Designing a nanobody against a peptidase C39-like protein

The target is a peptidase C39-like domain-containing protein from unclassified Bdellovibrionales.

Target sequence: MRGKIILDIDEVMEKKRAQSLDFKSVVQKHPMGCAIACVAARCGLSYQKAISFFENKNHAWTRGYYCPEVVMALANAGYKYKYQLFDFERHFVELETPGTIAFTKPDQQYPAGHFFLKSRRWWMNPWSNYPLITPAKASFQSELQGKVSYIIYEHY

Starting nanobody, numbered sequentially along the chain: QVQLQESGGGLVQAGGSLRLSCATSTHLSNIKFMAWFRQAPGKEREFVAVLNIKGDRADYANSVKNRFTISRDNAKNTVYLQMNSLKPEDTAVYYCAAMNRYGGIYLSSYYDNWGQGTQVTVSS

Backbone model:
Amino acid sequence: MRGKIILDIDEVMEKKRAQSLDFKSVVQKHPMGCAIACVAARCGLSYQKAISFFENKNHAWTRGYYCPEVVMALANAGYKYKYQLFDFERHFVELETPGTIAFTKPDQQYPAGHFFLKSRRWWMNPWSNYPLITPAKASFQSELQGKVSYIIYEHY
Amino acid sequence: QVQLQESGGGLVQAGGSLRLSCATSTHLSNIKFMAWFRQAPGKEREFVAVLNIKGDRADYANSVKNRFTISRDNAKNTVYLQMNSLKPEDTAVYYCAAMNRYGGIYLSSYYDNWGQGTQVTVSS
């Protein structure tokens, strides 16, 4: 039945809805490129296309990207976002909203901090096999690693 | 220890409205979240709504979104659940709950303080 040429309307709509809520993982390709990978996954873009929305591509090799730069990259891709210092009492809704990007503060596991993208039920981690970068691997995980310091979320 | 007492339950026709109240003790200084859960006969207790203690941020189960509103009256130490457009599947015992920590706000097992519950019955 599900393999037939003609799909029913409810099945088509559920598939479209699932695709809009479940982002495909994107692995980071630079040691400091986790933000680029999160923008790519959020926007349905290749990593290479997503980096074109960041003003200074060299930061992927050096300091990485600050939250305002991530917001600007998302704006260049057509998505209106804002960032704030994370406060669980204020942001618990956004923490569960697909498309939200969380930045965890520097710790032993990610010495420069790390960006994660909220997908439907999971967090996309663009560099799950730190510190191996050739190749890095992306994964989905049920919980964030580390302590969230900033939250970047879509604002309408 | 926070004491919680629900009121406002009853029998109502489908499409009708009820407002539940949860009176809280005078010692709310440690509480971070207040929530409503419900339990139908033979089913597990399920999340309905949550409100931060400031009363300015709320979230809802998908099944009640846009029909139910959680709110708080700071002067009276009372949390409310306004239930509009009620359906027979909303029939349950409704519980008020409180917690003083972060995380697990949608999970009943993370709430430390519970009221005794109030019955809501929605007839067709």
């Amino acid at each position: 039945m599900r393999g037939k040429i003609i799909l029913d309307i409810d099945e088509v709509m559920e598939k479209k809805r699932a695709q809009s809520l479940d982002f495909k993982s994107v692995v980071q390709k630079h040691p400091m490129g986790c933000a680029i990978a999160c923008v790519a996954a959020r926007c349905g873009l290749s990593y290479q296309k997503a980096i074109s929305f960041f003003e200074n591509k060299n930061h992927a090799w050096t300091r990485g990207y600050y939250c305002p730069e991530v917001v600007m990259a998302l704006a260049n891709a057509g998505y209106k976002y804002k960032y704030q210092l994370f406060d669980f009492e204020r942001h618990f809704v956004e923490l569960e909203t697909p498309g939200t990007i969380a930045f965890t503060k520097p710790d032993q596991q990610y010495p420069a901090g790390h960006f994660f993208l909220k997908s439907r039920r999971w967090w996309m981690n663009p560099w799950s096999n730190y510190p191996l970068i050739t190749p890095a691997k992306a994964s989905f995980q049920s919980e964030l690693q580390g302590k969230v310091s900033y939250i970047i979320y879509e604002h309408y | 220890q926070v004491q919680l007492q629900e009121s406002g339950g009853g029998l109502v026709q489908a499409g009708g409205s009820l407002r539940l109240s949860c009176a809280t003790s005078t010692h709310l200084s440690n509480i971070k979240f207040m929530a409503w859960f419900r339990q139908a006969p033979g089913k597990e207790r399920e999340f309905v709504a949550v409100l931060n203690i400031k009363g300015d941020r709320a979230d809802y189960a998908n099944s009640v979104k846009n029909r139910f509103t959680i709110s708080r009256d700071n002067a009276k130490n009372t949390v409310y659940l306004q239930m509009n457009s009620l359906k027979p599947e909303d029939t349950a015992v409704y519980y008020c709950a409180a917690m003083n920590r972060y995380g697990g706000i949608y999970l009943s097992s993370y709430y430390d303080n519970w009221g005794q519950g109030t019955q809501v019955t929605v007839s067709s």

All structures and effects described here are predictions from a structural model, and none has been checked by experiment.

The first mutant, D59L in CDR2, ranks far better than the starting design. With aspartate here, the model cannot place the nanobody reliably, whereas leucine settles against F92, V93 and E96 on a target helix. It probably helps both by covering nonpolar surface and by removing a negative charge near the target's E96. This mutant becomes the template, the best design so far, on which further substitutions are made.

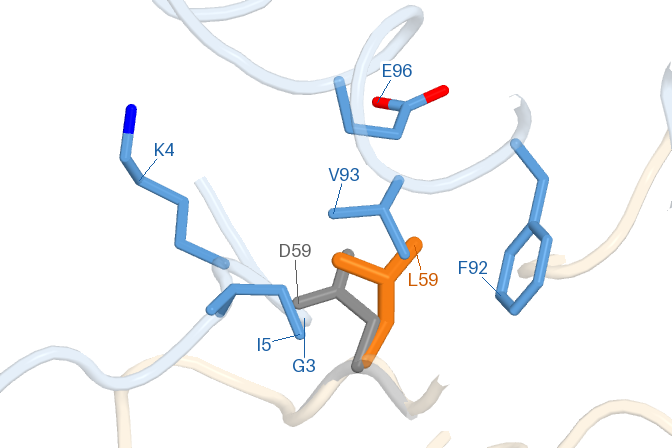
D59L beside target F92, V93 and E96, with the old side chain in gray, the new one in orange and target residues in blue. Only one of the repeated predictions is pictured each time, with dashes for its possible hydrogen bonds; the discussion ignores those that don't recur across predictions.

N52L, also in CDR2, comes out far behind the template in the prediction. The asparagine touches target F92 and hydrogen bonds to the backbone of target E89, and with leucine no convincing binding mode remains. Leucine's side chain cannot make that bond, which may matter in this template.

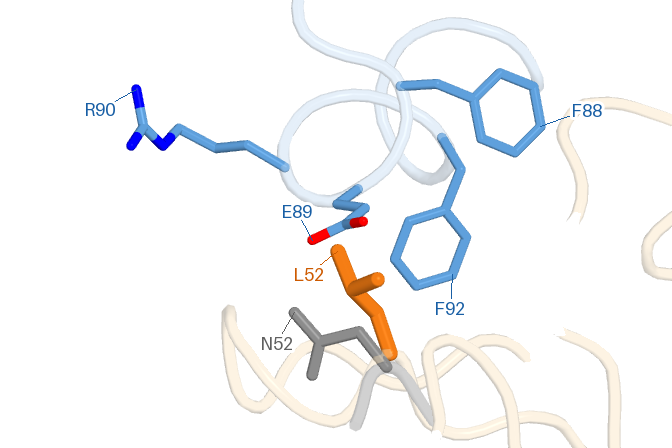
N52L overlaid on the template's pose, near target F88, E89, R90 and F92.

In CDR1, F33V is predicted to be very harmful. The binder's phenylalanine lies against target F88, E89 and F92, while the valine mutant has no dependable placement. A short, branched side chain probably cannot fill the space beside the target's two aromatic rings.

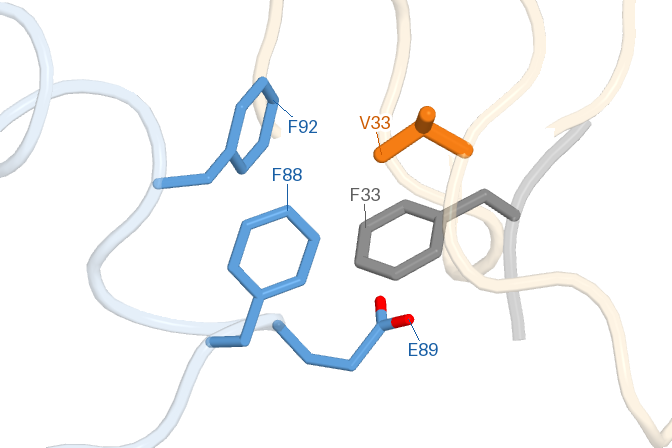
F33V with target F88, E89 and F92.

The CDR3 substitution I105F ranks worse than the template. Isoleucine contacts target F88 and F92. With phenylalanine the nanobody shifts, keeping F92 but trading F88 for the target's E96. The larger ring may not fit where isoleucine sits, even with aromatic neighbors.

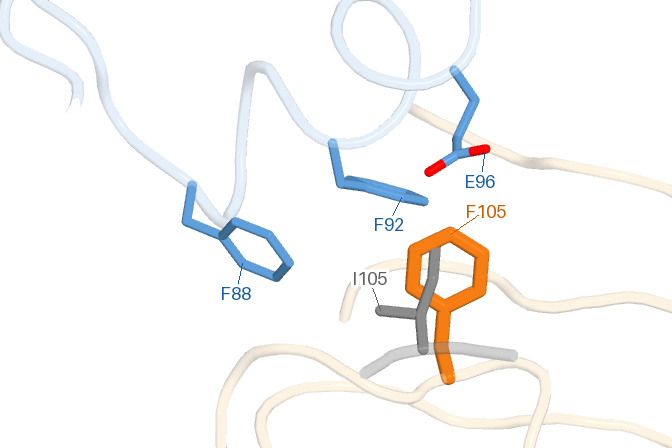
I105F with target F88, F92 and E96.

For N52L+L59S+Y102L, predicted affinity is much lower. In the template, binder N52 bonds to the target backbone, L59 covers part of the helix, and Y102 in CDR3 rests on target F88 and E89, hydrogen bonding to the latter. The model finds no clear position for the mutant. Both polar and nonpolar contacts are at stake, but N52L is already very harmful alone, so the cost of the other two substitutions is unknown.

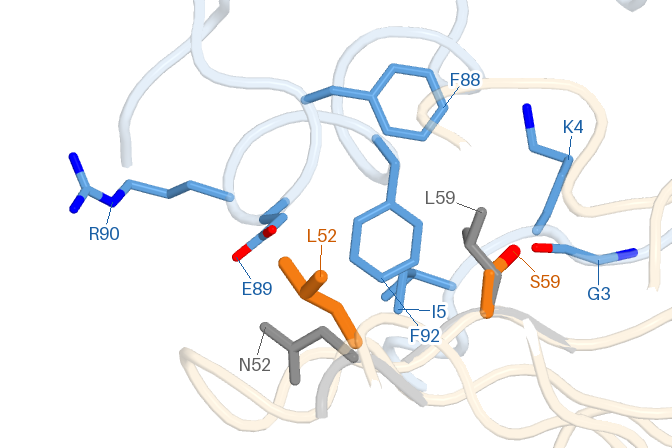
L59S and N52L overlaid on the template's pose, near target F88, E89, R90 and F92.

R57Y, in CDR2, ranks far worse. The arginine forms a salt bridge with target E94, donates a hydrogen bond to the backbone of target R90, and lies along target F92 and V93. With tyrosine, the docking becomes uncertain. A ring can supply nonpolar surface, but it apparently cannot stand in for a long side chain with a charged tip.

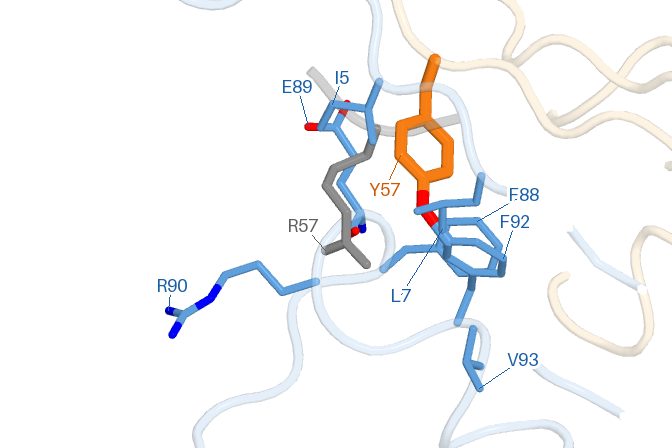
R57Y with target R90, F92 and V93 among its neighbors.

F33M+A58G+Y106F changes all three CDRs and falls far behind in the prediction. In the template, binder F33 sits against the target's aromatic pair, A58 grazes target F92 and V93, and Y106 leans on target E96. The mutant has no well-defined pose. Losing the ring at 33, loosening the backbone at 58 or removing the hydroxyl at 106 could each contribute.

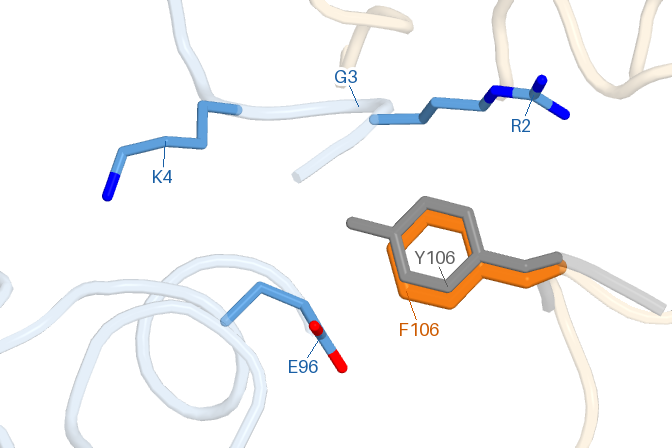
Y106F overlaid on the template's pose, near target R2, G3, K4 and E96.

With L59F, predicted affinity is lower than the template's. Phenylalanine keeps leucine's contacts with target V93 and E96 but loses F92, and as the nanobody moves, its F33 parts from target E89. Together with D59L, this suggests that position 59 needs a nonpolar side chain of a particular size and shape.

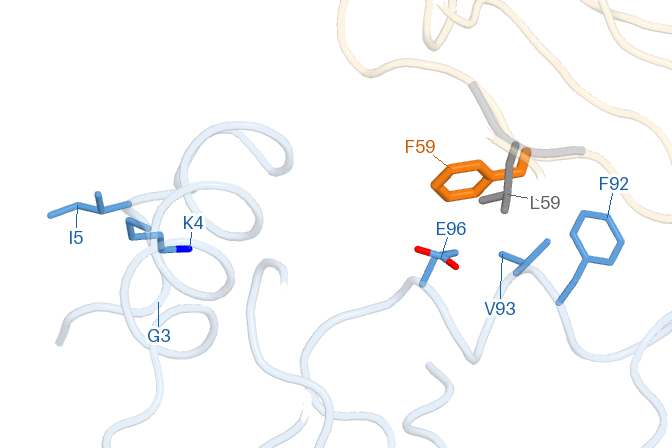
L59F with target F92, V93 and E96.

Y106R, in CDR3, comes out ahead in the prediction. Tyrosine only rests against target E96, while arginine keeps that contact and adds a salt bridge, the likely source of the gain. The pose adjusts too, bringing binder I105 onto target E96 and taking binder L59 off target V93. The template now carries D59L+Y106R.

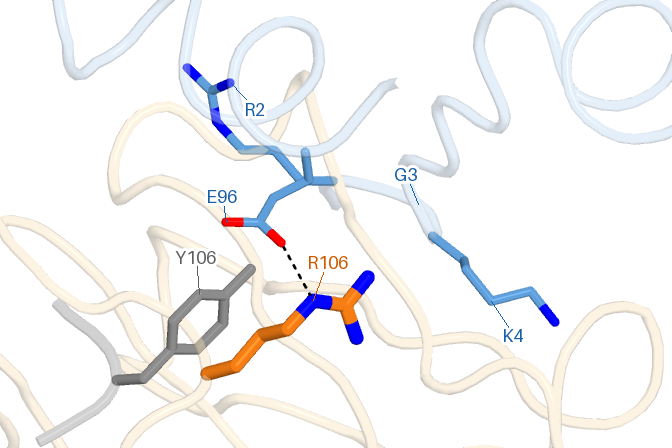
Y106R with target R2, G3, K4 and E96.

M34V+N52L+G104S ranks far worse than this new template. Binder position 34, in CDR1, has no lasting target contact in either form, and S104 in CDR3 only brushes E143 in a target loop. Binder L52 touches target E89 and F92 but lacks the asparagine's backbone hydrogen bond.

The nanobody also shifts. Its L59 and I105 regain target V93 and F88 respectively, and its R57 moves away from the like charge of target R90, but its F33 leaves target E89 and its D56 loses a salt bridge to R90. With gains and losses this mixed, the contacts do not clearly explain so large a drop.

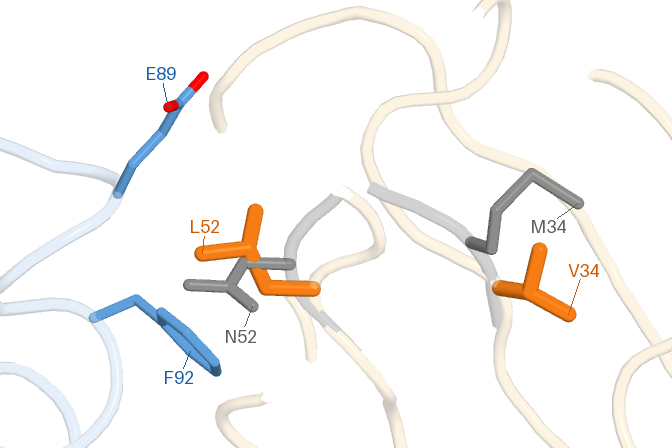
N52L and M34V with target E89 and F92.

D56V+R57W+G103Y is predicted to be very harmful. It removes two CDR2 salt bridges, from binder D56 to target R90 and from binder R57 to target E94. It also puts a large ring in CDR3 where glycine just reaches target F88. The model can no longer place the nanobody with confidence. Given the R57Y result, losing the arginine may be enough, though these substitutions cannot be separated.

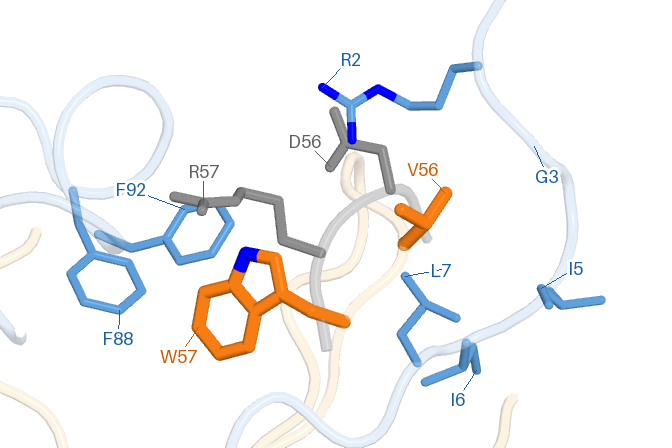
R57W and D56V with target I5, I6, L7, F88 and F92.

R57S alone also gives a much lower predicted affinity. Serine is uncharged and probably too short to reproduce arginine's links to target E94 and the R90 backbone, and no reliable pose emerges. Since a small side chain fares as poorly as the aromatic ones, the likely problem is the missing arginine chemistry more than crowding.

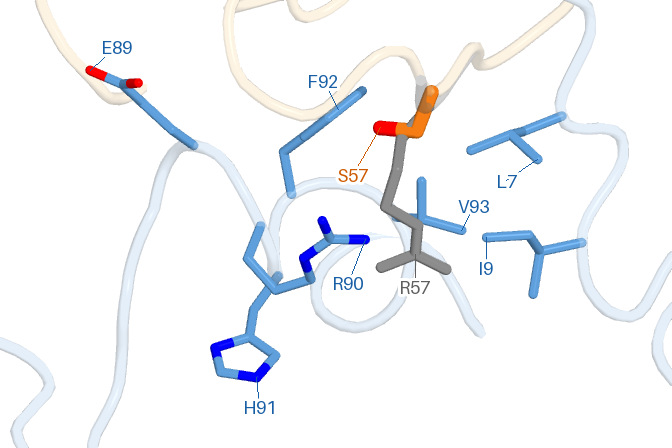
R57S overlaid on the template's pose, near target R90, H91, F92 and V93.

L107R, in CDR3, is predicted to be harmless, ranking about level with the template. Leucine makes only glancing contact with target E143, and arginine turns this into a salt bridge. However, the pose moves and binder I105 loses target E96. These effects may cancel, or a charge pair at the edge of the site may be worth little. The template keeps L107.

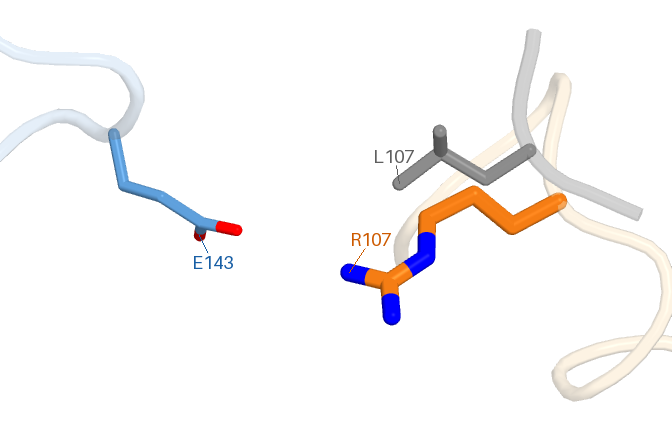
L107R with target E143.

N52L+G103R+Y110E ranks better than the template. Binder L52 gives up the backbone hydrogen bond but now lies against target F88, E89 and F92 together. The two CDR3 substitutions do little directly: position 103 swaps a faint contact with target F88 for one with E143, and position 110 loses its light touch on E143. In the shifted pose, binder K32, K54 and L59 gain contacts with target F88, E89 and V93 respectively. The salt bridges from binder K32 to target E89 and from binder D56 to target R90 disappear, as does binder F33's contact with E89.

Every earlier mutant containing N52L ranks far worse, so its effect seems to depend on the surrounding sequence. The CDR3 changes may favor a pose that suits leucine, but no single substitution can take the credit. All three join the template.

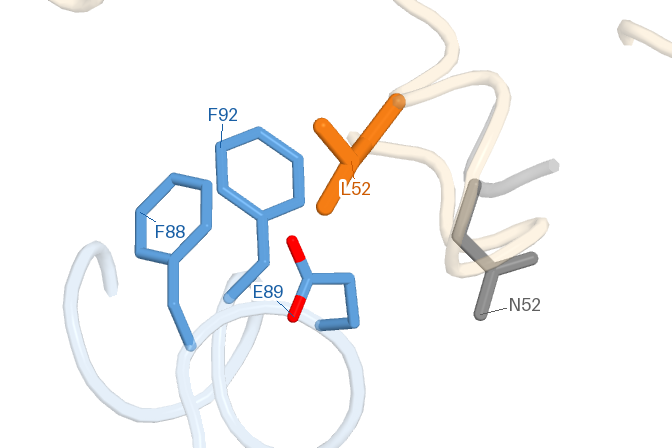
N52L with target F88, E89 and F92.

R57F+R103I+I105V comes out far behind in the prediction. Phenylalanine cannot make binder R57's bonds to target E94 and the R90 backbone, isoleucine replaces an arginine that only skims target E143, and valine shortens a side chain resting on target F92 and E96. The mutant lacks a convincing placement. Earlier results make position 57 the main suspect, although the other two may contribute.

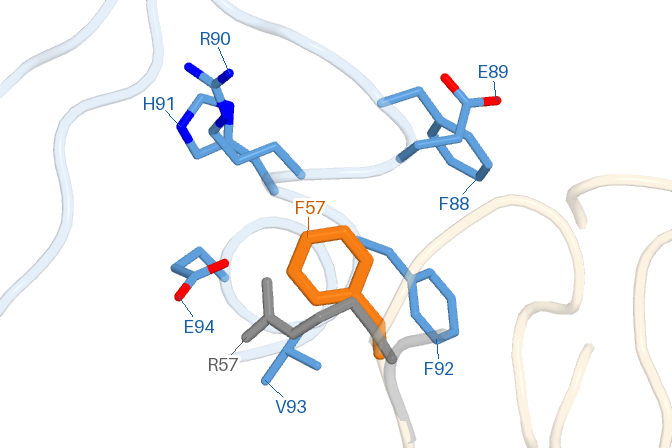
R57F overlaid on the template's pose, near target R90, F92, V93 and E94.

The best design overall is N52L+D59L+G103R+Y106R+Y110E. It ranks far better than the start, and the model is moderately confident in its interface.

Final sequence: QVQLQESGGGLVQAGGSLRLSCATSTHLSNIKFMAWFRQAPGKEREFVAVLLIKGDRALYANSVKNRFTISRDNAKNTVYLQMNSLKPEDTAVYYCAAMNRYRGIRLSSEYDNWGQGTQVTVSS

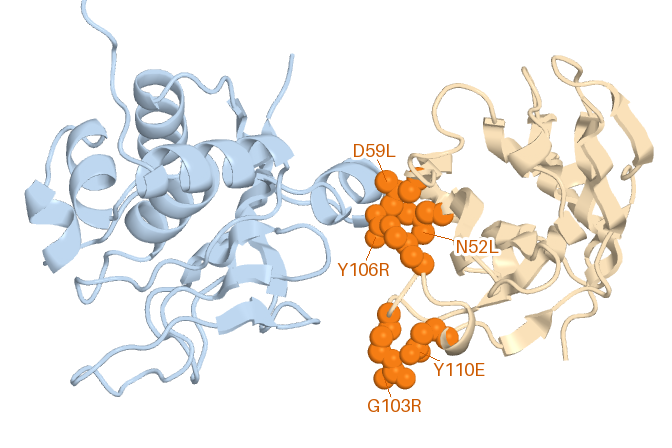
The whole final complex, with the target in pale blue, the nanobody in pale orange and the side chains that differ from the start as orange spheres.

The predictions favor a binder that covers the target helix from F88 to E96, with nonpolar side chains over F88, F92 and V93. On the nanobody, that means phenylalanine at 33, leucine at 59 and isoleucine at 105. Binder Y102 adds a ring that, in the final design, touches target F88, F92, L95 and E96 and hydrogen bonds to E96, while binder K32 and K54 lie against target F88 and E89. Around this patch, the predictions favor arginines facing the helix's glutamates: binder R57 for target E94 and the R90 backbone, and binder R106 for target E96.

They argue against replacing the binder's R57, shrinking its F33, leaving an acid at 59, or putting phenylalanine at 59 or 105. Leucine at 52 is favored only alongside G103R+Y110E, and the asparagine-bearing template ranks better in every other comparison. An extra salt bridge to target E143 brings no predicted gain, so what counts most appears to be a close fit to the helix and positive charges paired with its E94 and E96.